A phenylalanine on a beta strand marks this site on the ATP synthase epsilon chain of Ruthia magnifica subsp. Calyptogena magnifica. Its ring shares the surface with aliphatic side chains and several acidic residues.

Target sequence: MSTIHVDVVSATESLYSGEVSCVFAPASTGELGIYPKHTALLSILKPGEVRVETDKGVESIYISGGIIEVQPDVVTIFSDTAIRADNLDESKALEAKQRAQEAIENATESQDISAIQVALAESIAQLQMINKIRSKKI

Starting minibinder, 76 residues: SDDPEAAERQYEEHQREYRQISAQLDKLLRVIEEFEEILASDEFSGEEKERAKHQLRTAKRIAKRLEEWLIEAAAQ

This is the structural model for those sequences.
Amino acid sequence: MSTIHVDVVSATESLYSGEVSCVFAPASTGELGIYPKHTALLSILKPGEVRVETDKGVESIYISGGIIEVQPDVVTIFSDTAIRADNLDESKALEAKQRAQEAIENATESQDISAIQVALAESIAQLQMINKIRSKKI
Amino acid sequence: SDDPEAAERQYEEHQREYRQISAQLDKLLRVIEEFEEILASDEFSGEEKERAKHQLRTAKRIAKRLEEWLIEAAAQ
Repeated sequence: MSTIHVDVVSATESLYSGEVSCVFAPASTGELGIYPKHTALLSILKPGEVRVETDKGVESIYISGGIIEVQPDVVTIFSDTAIRADNLDESKALEAKQRAQEAIENATESQDISAIQVALAESIAQLQMINKIRSKKI
Repeated sequence: SDDPEAAERQYEEHQREYRQISAQLDKLLRVIEEFEEILASDEFSGEEKERAKHQLRTAKRIAKRLEEWLIEAAAQ
């Protein structure tokens, strides 16, 4: 069984480090699927889900965007925030979404609305992952 | 390219990618500083410092890759 080593680096949350059979990541141009011995690649990631497949199943990790570096035997993902799906906080994500929506509605010419829109996208991505996990129970 | 509209789209995509990677490098450099502060502080546990050492090593490796990409892209 071929594996590739995955490192997820975050300033704020626990690292993921392990051997996996494949990685799926939310690249800006669409979802990337990375298998062992993939050619070298450097790509921008948007807020969303990183999925890793192991012999024990699929694990999901929220990332706030960032960079993926692919080498034949190692994948490295850097993100400001990385949160395992089981640790996502729905109440916090809902509050962040509401706050960002209100800030967009009240934005003045002098405010950097781009940062507010990024915060909104992050909260929506977290909620989408939470809903995905919840729908599996139903 | 024989198609000037396609060449312009490729140029614009390259410039957008350059700006995105440059922004990610800036964020990564700040993260590196944060981990260095953790390692220099007496306020963190050995376990916290071991995690910071690993994160710092990985962050520096990625930062070097981003710098190399930006240098090569700027030469084009």

The binder meets the site with two helices. Helix 1 reaches target I44, G66, I67, D80, A11 and that phenylalanine, F78, while helix 2 covers a patch that includes target V9, L42, E69 and T76. All structures and binding effects described here are computed, and none is measured. Each round tests one or more swaps against the parent sequence, meaning the best design up to that point.

## Round 1: K27->R

Relative to the parent sequence, K27->R is predicted to bind about the same. On helix 1, binder K27 forms a salt bridge with target D80, whereas arginine only grazes that residue. The tie suggests that this particular bridge is dispensable when the positive charge remains. K27 stays.

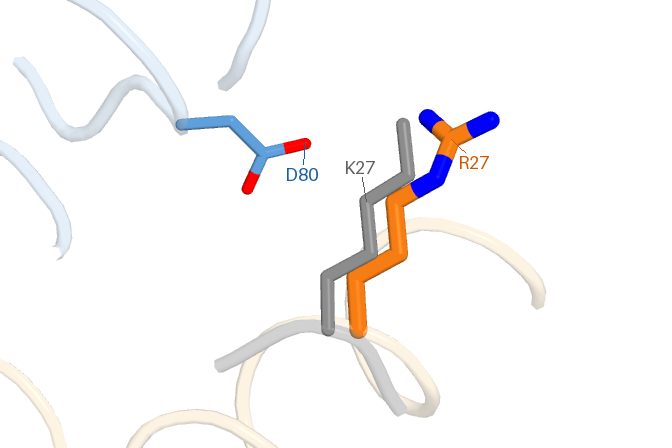
K27->R beside target D80, with the old side chain in gray, the new one in orange and the target's residues in blue. Each close-up shows one of several predicted models, with close polar atoms joined by dashes; the discussion ignores those that don't recur across predictions.

## Round 2: H54->F

Against the parent sequence, the H54->F variant ties on predicted affinity. Binder H54, on helix 2, hardly reaches target D7, and phenylalanine rests against it more fully. A nonpolar ring has little to offer a carboxylate, which may be why the closer contact earns nothing. H54 stays.

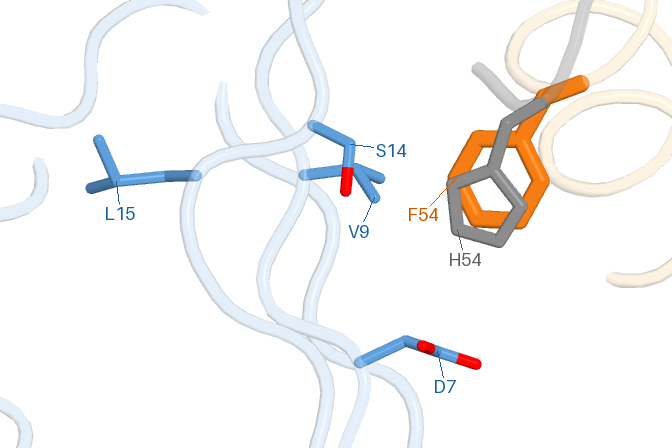
H54->F with target D7, V9, S14 and L15.

## Round 3: Q24->D

Here is the call for Q24->D: predicted binding is down. Binder Q24, on helix 1, lies against target G66 and I67. The variant cannot be placed reliably on the target, so its contacts are unknown. Aspartate is shorter and charged, plausibly a poor match for that uncharged patch. The swap is dropped.

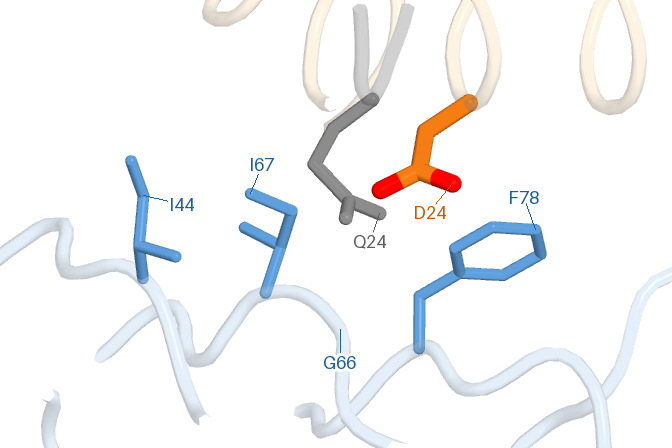
Q24->D with target I44, G66, I67 and F78.

## Round 4: K27->R + F35->A + L66->Q

The binder with K27->R + F35->A + L66->Q is a far weaker predicted hit than the parent sequence. In the parent, binder K27 pairs with target D80, F35 covers target A11, and L66 on helix 2 meets target L42 and I67. No dependable complex emerges for the variant. Since K27->R alone is neutral, suspicion falls on the lost ring at 35 or the polar amide at 66, but neither is isolated. None is kept.

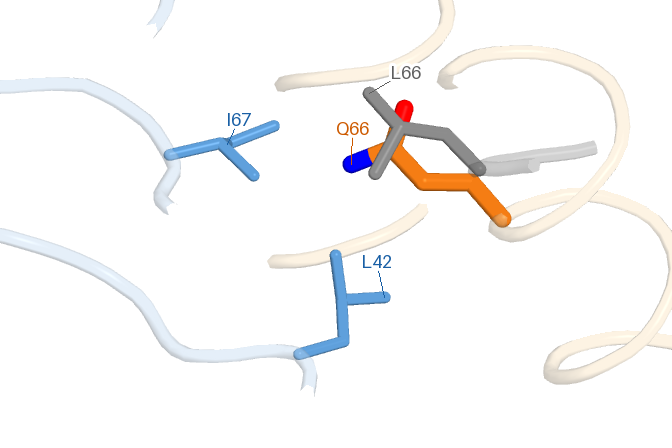
L66->Q with target L42 and I67.

## Round 5: E17->I + Q20->W + Q24->Y

Status of E17->I + Q20->W + Q24->Y: computed affinity is diminished versus the parent sequence. Along helix 1, binder E17 has no lasting target contact, Q20 leans on target I44, and Q24 on target G66 and I67. The variant's binding geometry is uncertain. Two large aromatics a turn apart may crowd this face, though the swaps cannot be judged separately. The parent stands.

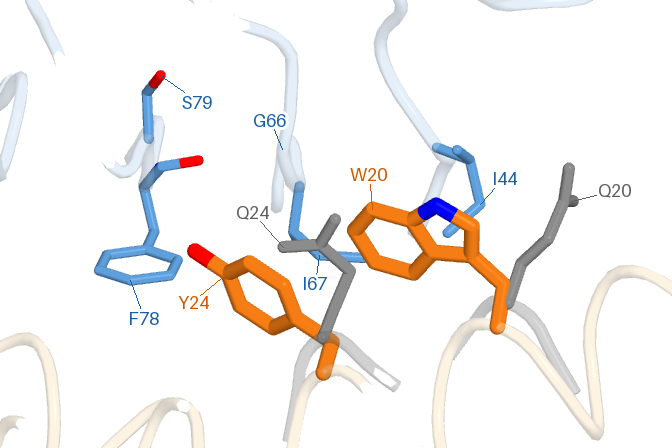
Q24->Y and Q20->W laid onto the parent's pose, with target I44, G66, I67 and F78.

## Round 6: Q55->I

Swapped into the parent sequence, Q55->I boosts predicted binding. On helix 2, binder Q55 contacts target V9 and L15 and hydrogen-bonds to the backbone of target S10. Isoleucine gives up that bond, keeps V9, and trades L15 for the target's loop residues E13 and S14. A branched nonpolar side chain apparently fits this junction of strand and loop well enough to outweigh the lost bond. I55 is carried forward.

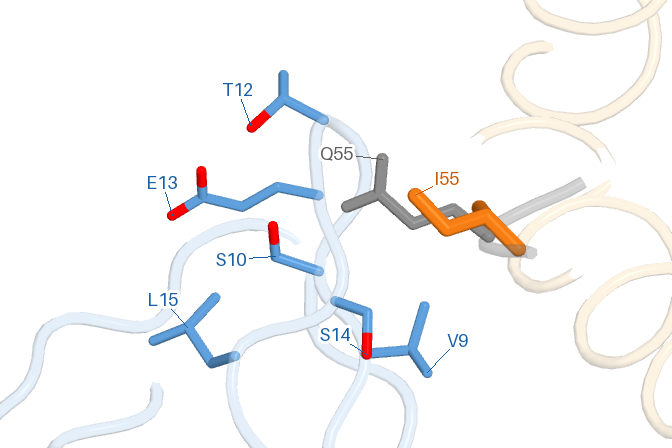
Q55->I with target V9, S10, E13, S14 and L15.

## Round 7: K27->E

Relative to the parent sequence, K27->E is expected to bind far worse. Binder K27 sits against target D80 in a salt bridge, and the glutamate variant has no trustworthy placement. Given that arginine is tolerated here, repulsion between the two carboxylates is the likely cause. K27 stays.

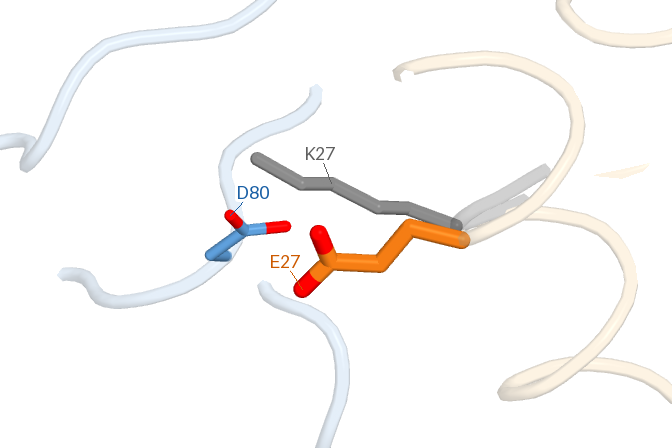
K27->E laid onto the parent's pose, beside target D80.

## Round 8: Q24->S

Against the parent sequence, the Q24->S variant loses heavily on modelled affinity. Binder Q24 rests on target G66, while with serine the complex is poorly defined. Serine is neutral, so charge cannot be the whole difficulty at this position. Like aspartate, it may be too short to reach the target. The swap is dropped.

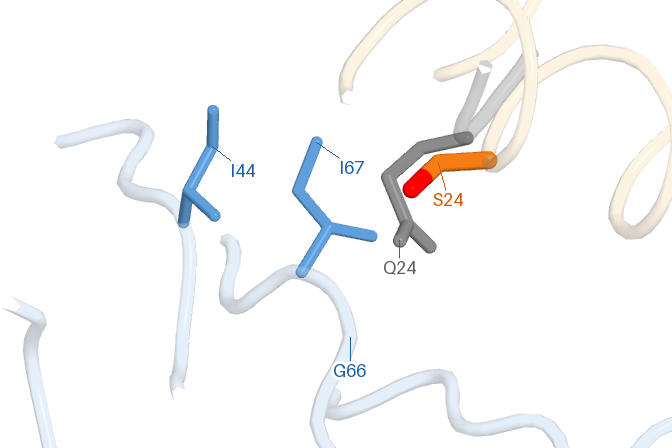
Q24->S with target I44, G66 and I67.

## Round 9: Q20->R + L28->P + L66->V

The call for Q20->R + L28->P + L66->V is that predicted binding is flat. Binder R20 still meets target I44 and P28 still meets target F78, while V66 keeps target I67 but releases L42. Elsewhere, binder Q24 and W69 take over from I21 against target I44, Q24 leaves target G66, and the salt bridge from binder K27 to target D80 disappears.

Proline usually strains a helix, so the tie could hide a cost offset by a gain, but the contacts do not settle this. The parent is unchanged.

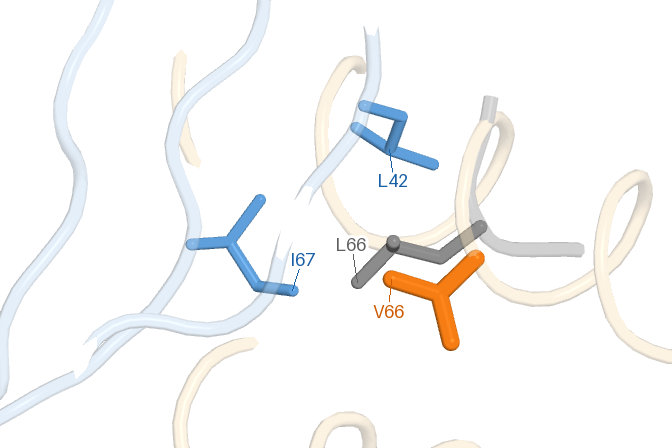
L66->V with target L42 and I67.

## Round 10: Q24->T

The binder with Q24->T is predicted to be a much weaker hit than the parent sequence. The swap removes the glutamine that reaches target G66, and no credible bound arrangement is found. Threonine is short, like serine and aspartate, and all three favor helices less than glutamine does. Either property could contribute. Q24 stays.

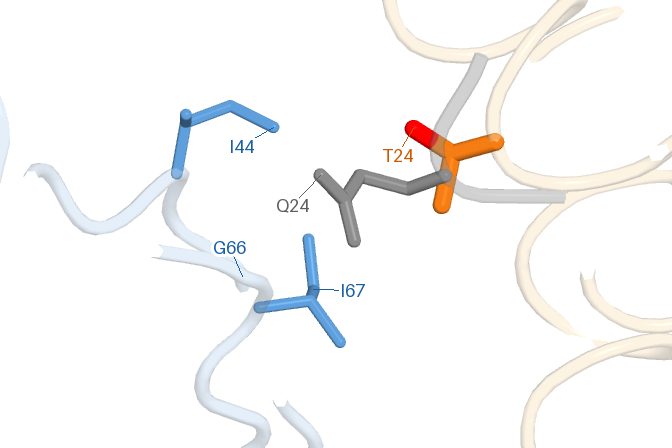
Q24->T laid onto the parent's pose, with target I44, G66 and I67.

## Round 11: L66->A

Status of L66->A: predicted affinity is greatly improved over the parent sequence. Binder L66 presses against target L42 and I67, whereas alanine only brushes L42. Binder I21 now reaches target L42, and binder R61 loses its salt bridge to target E69 and its hydrogen bond to target T76.

These contacts alone do not explain so large a gain. One reading is that leucine props the binder away from the strands, and a methyl group lets the helices settle better. A66 is carried forward.

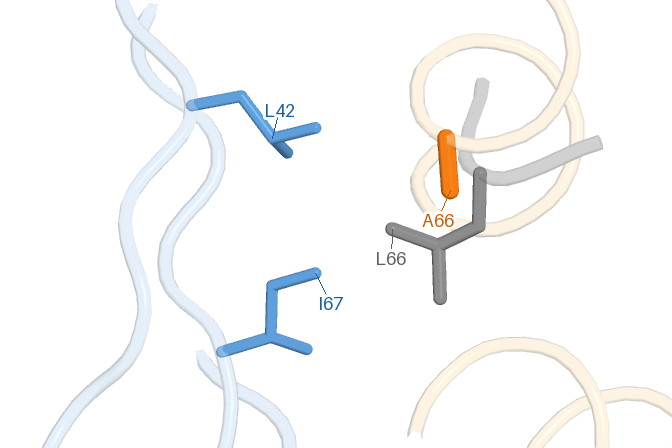
L66->A with target L42 and I67.

## Round 12: Q24->H + L28->F + R61->Q

Introduced into the parent sequence, Q24->H + L28->F + R61->Q severely impairs computed binding. In the parent, binder Q24 contacts target G66 and I67, L28 contacts target F78, and R61 contacts target V74. The variant's position on the target is unresolved. Every single swap tried at 24 hurts, which makes histidine a suspect, but the other two may share the blame. None is kept.

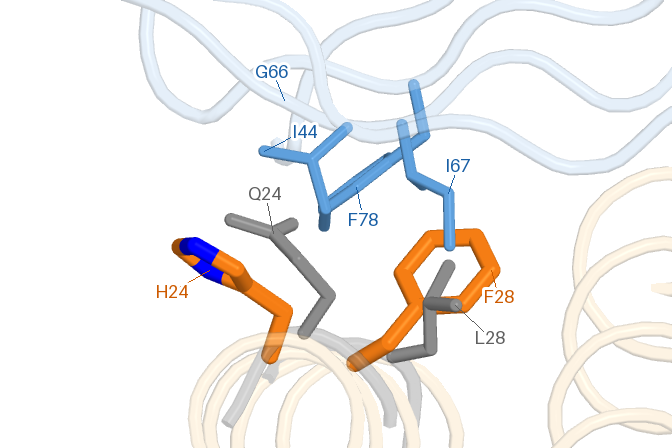
Q24->H and L28->F laid onto the parent's pose, with target I44, G66, I67 and F78.

## Round 13: F35->N + T58->L + I62->V

Relative to the parent sequence, F35->N + T58->L + I62->V is predicted to bind better. Binder F35 lies over target A11 and T12, and asparagine instead hydrogen-bonds to the A11 backbone. On helix 2, L58 keeps threonine's contacts with target V9 and T76 and adds D7 and F78. Binder V62 retains target E69, T76 and F78 but lets go of I67.

Nearby, binder R51 gains a hydrogen bond to the backbone of target T12, I55 picks up target A11 and T12, and V31 leaves target F78. Fuller nonpolar coverage of the strands and new bonds to the loop could both help, so no single swap takes the credit. All three are carried forward.

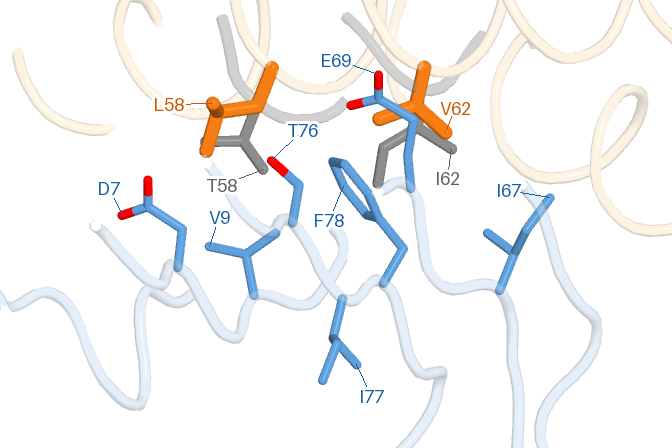
I62->V and T58->L with target D7, V9, I67, E69, T76 and F78.

## Round 14: K27->R + R51->P + A66->D

Against the parent sequence, the K27->R + R51->P + A66->D variant loses by a wide margin on predicted affinity. In the parent, binder K27 pairs with target D80, R51 bonds to the backbone of target T12, and A66 sits just within reach of target L42. The variant yields no reliable model of the complex. Proline may distort helix 2, and aspartate would put a charge beside a hydrophobic patch, but the effects are not separated. The parent stands.

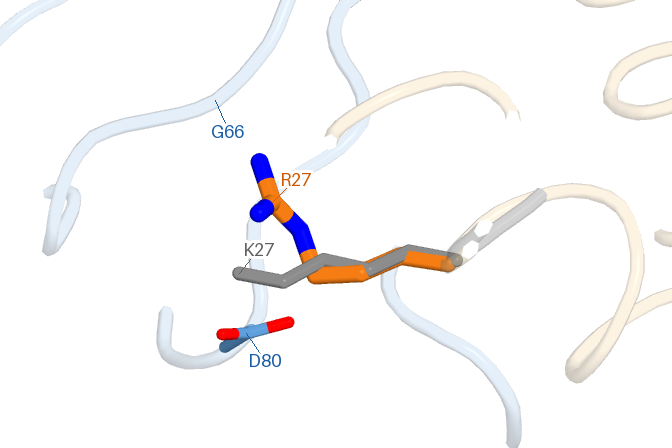
K27->R laid onto the parent's pose, with target G66 and D80.

## Round 15: V31->R

Here is the call for V31->R: modelled binding is flat. On helix 1, binder V31 touches target A11. Arginine instead lies along target F78 and hydrogen-bonds to the backbones of target S10 and S79. Meanwhile, binder N35 loses its bond to target A11, and binder I55 exchanges target A11 and F78 for V9. Gains and losses appear to cancel, and V31 stays.

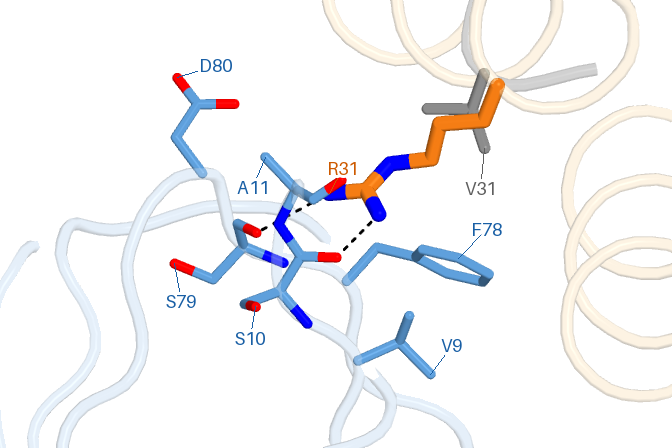
V31->R with target V9, S10, A11, F78 and S79.

## Round 16: L28->Y

The binder with L28->Y is a weaker predicted hit than the parent sequence. Binder L28 sits against target F78, and tyrosine keeps that contact while also reaching target I67. The added contact does not explain the loss. The rigid ring may crowd the interface, or its hydroxyl may be poorly accommodated among nonpolar neighbors. L28 stays.

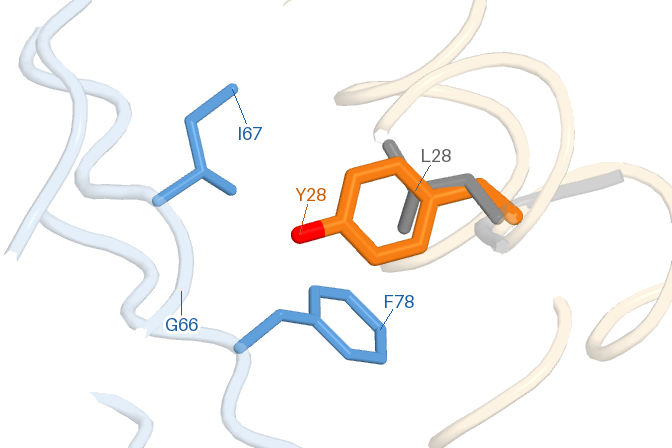
L28->Y with target G66, I67 and F78.

## The resulting design

The best design overall carries F35->N + Q55->I + T58->L + I62->V + L66->A and is predicted to bind far better than the start, with a confidently modelled interface.

Final sequence: SDDPEAAERQYEEHQREYRQISAQLDKLLRVIEENEEILASDEFSGEEKERAKHILRLAKRVAKRAEEWLIEAAAQ

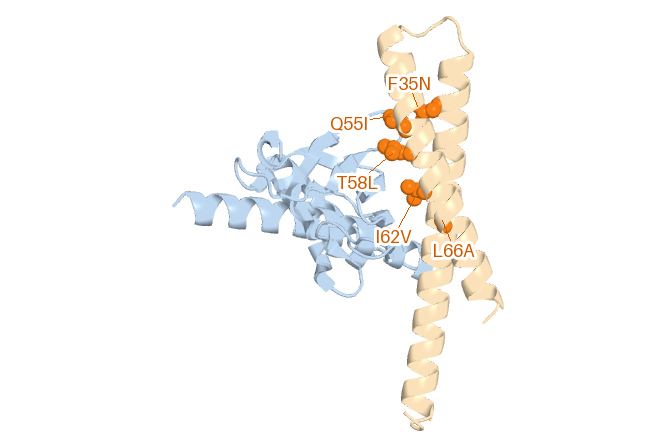
The whole final complex, with the target in pale blue, the binder in pale orange and the side chains that differ from the start as orange spheres.

## What this target wants

The predictions favor an aliphatic cluster around target F78, supplied by binder L28, I55, L58, A59 and V62. Isoleucine at 55 helps on its own, whereas L58 and V62 are supported only as a set with N35. Near target L42, they favor a small nonpolar residue at binder 66, with binder I21, R65 and W69 covering that leucine. At binder 24, facing target I44, G66 and I67, glutamine outperforms every alternative tried.

Polar contacts surround this core. Binder K27 pairs with target D80, and arginine there is predicted to serve about as well. Binder R61 engages target E69 and T76, H54 bonds to target D7, and N35 and R51 bond to the backbone of target A11 and T12.

The predictions argue against short side chains at binder 24, a negative charge at 27 and tyrosine at 28. With less certainty, because the evidence comes from combined swaps, they also disfavor rings at 24, phenylalanine at 28, proline at 51, and polar or charged residues at 66. Fit appears to matter more than added contact: larger side chains at 28, 31 and 54 bring no predicted gain, while trimming 66 to alanine brings a large one.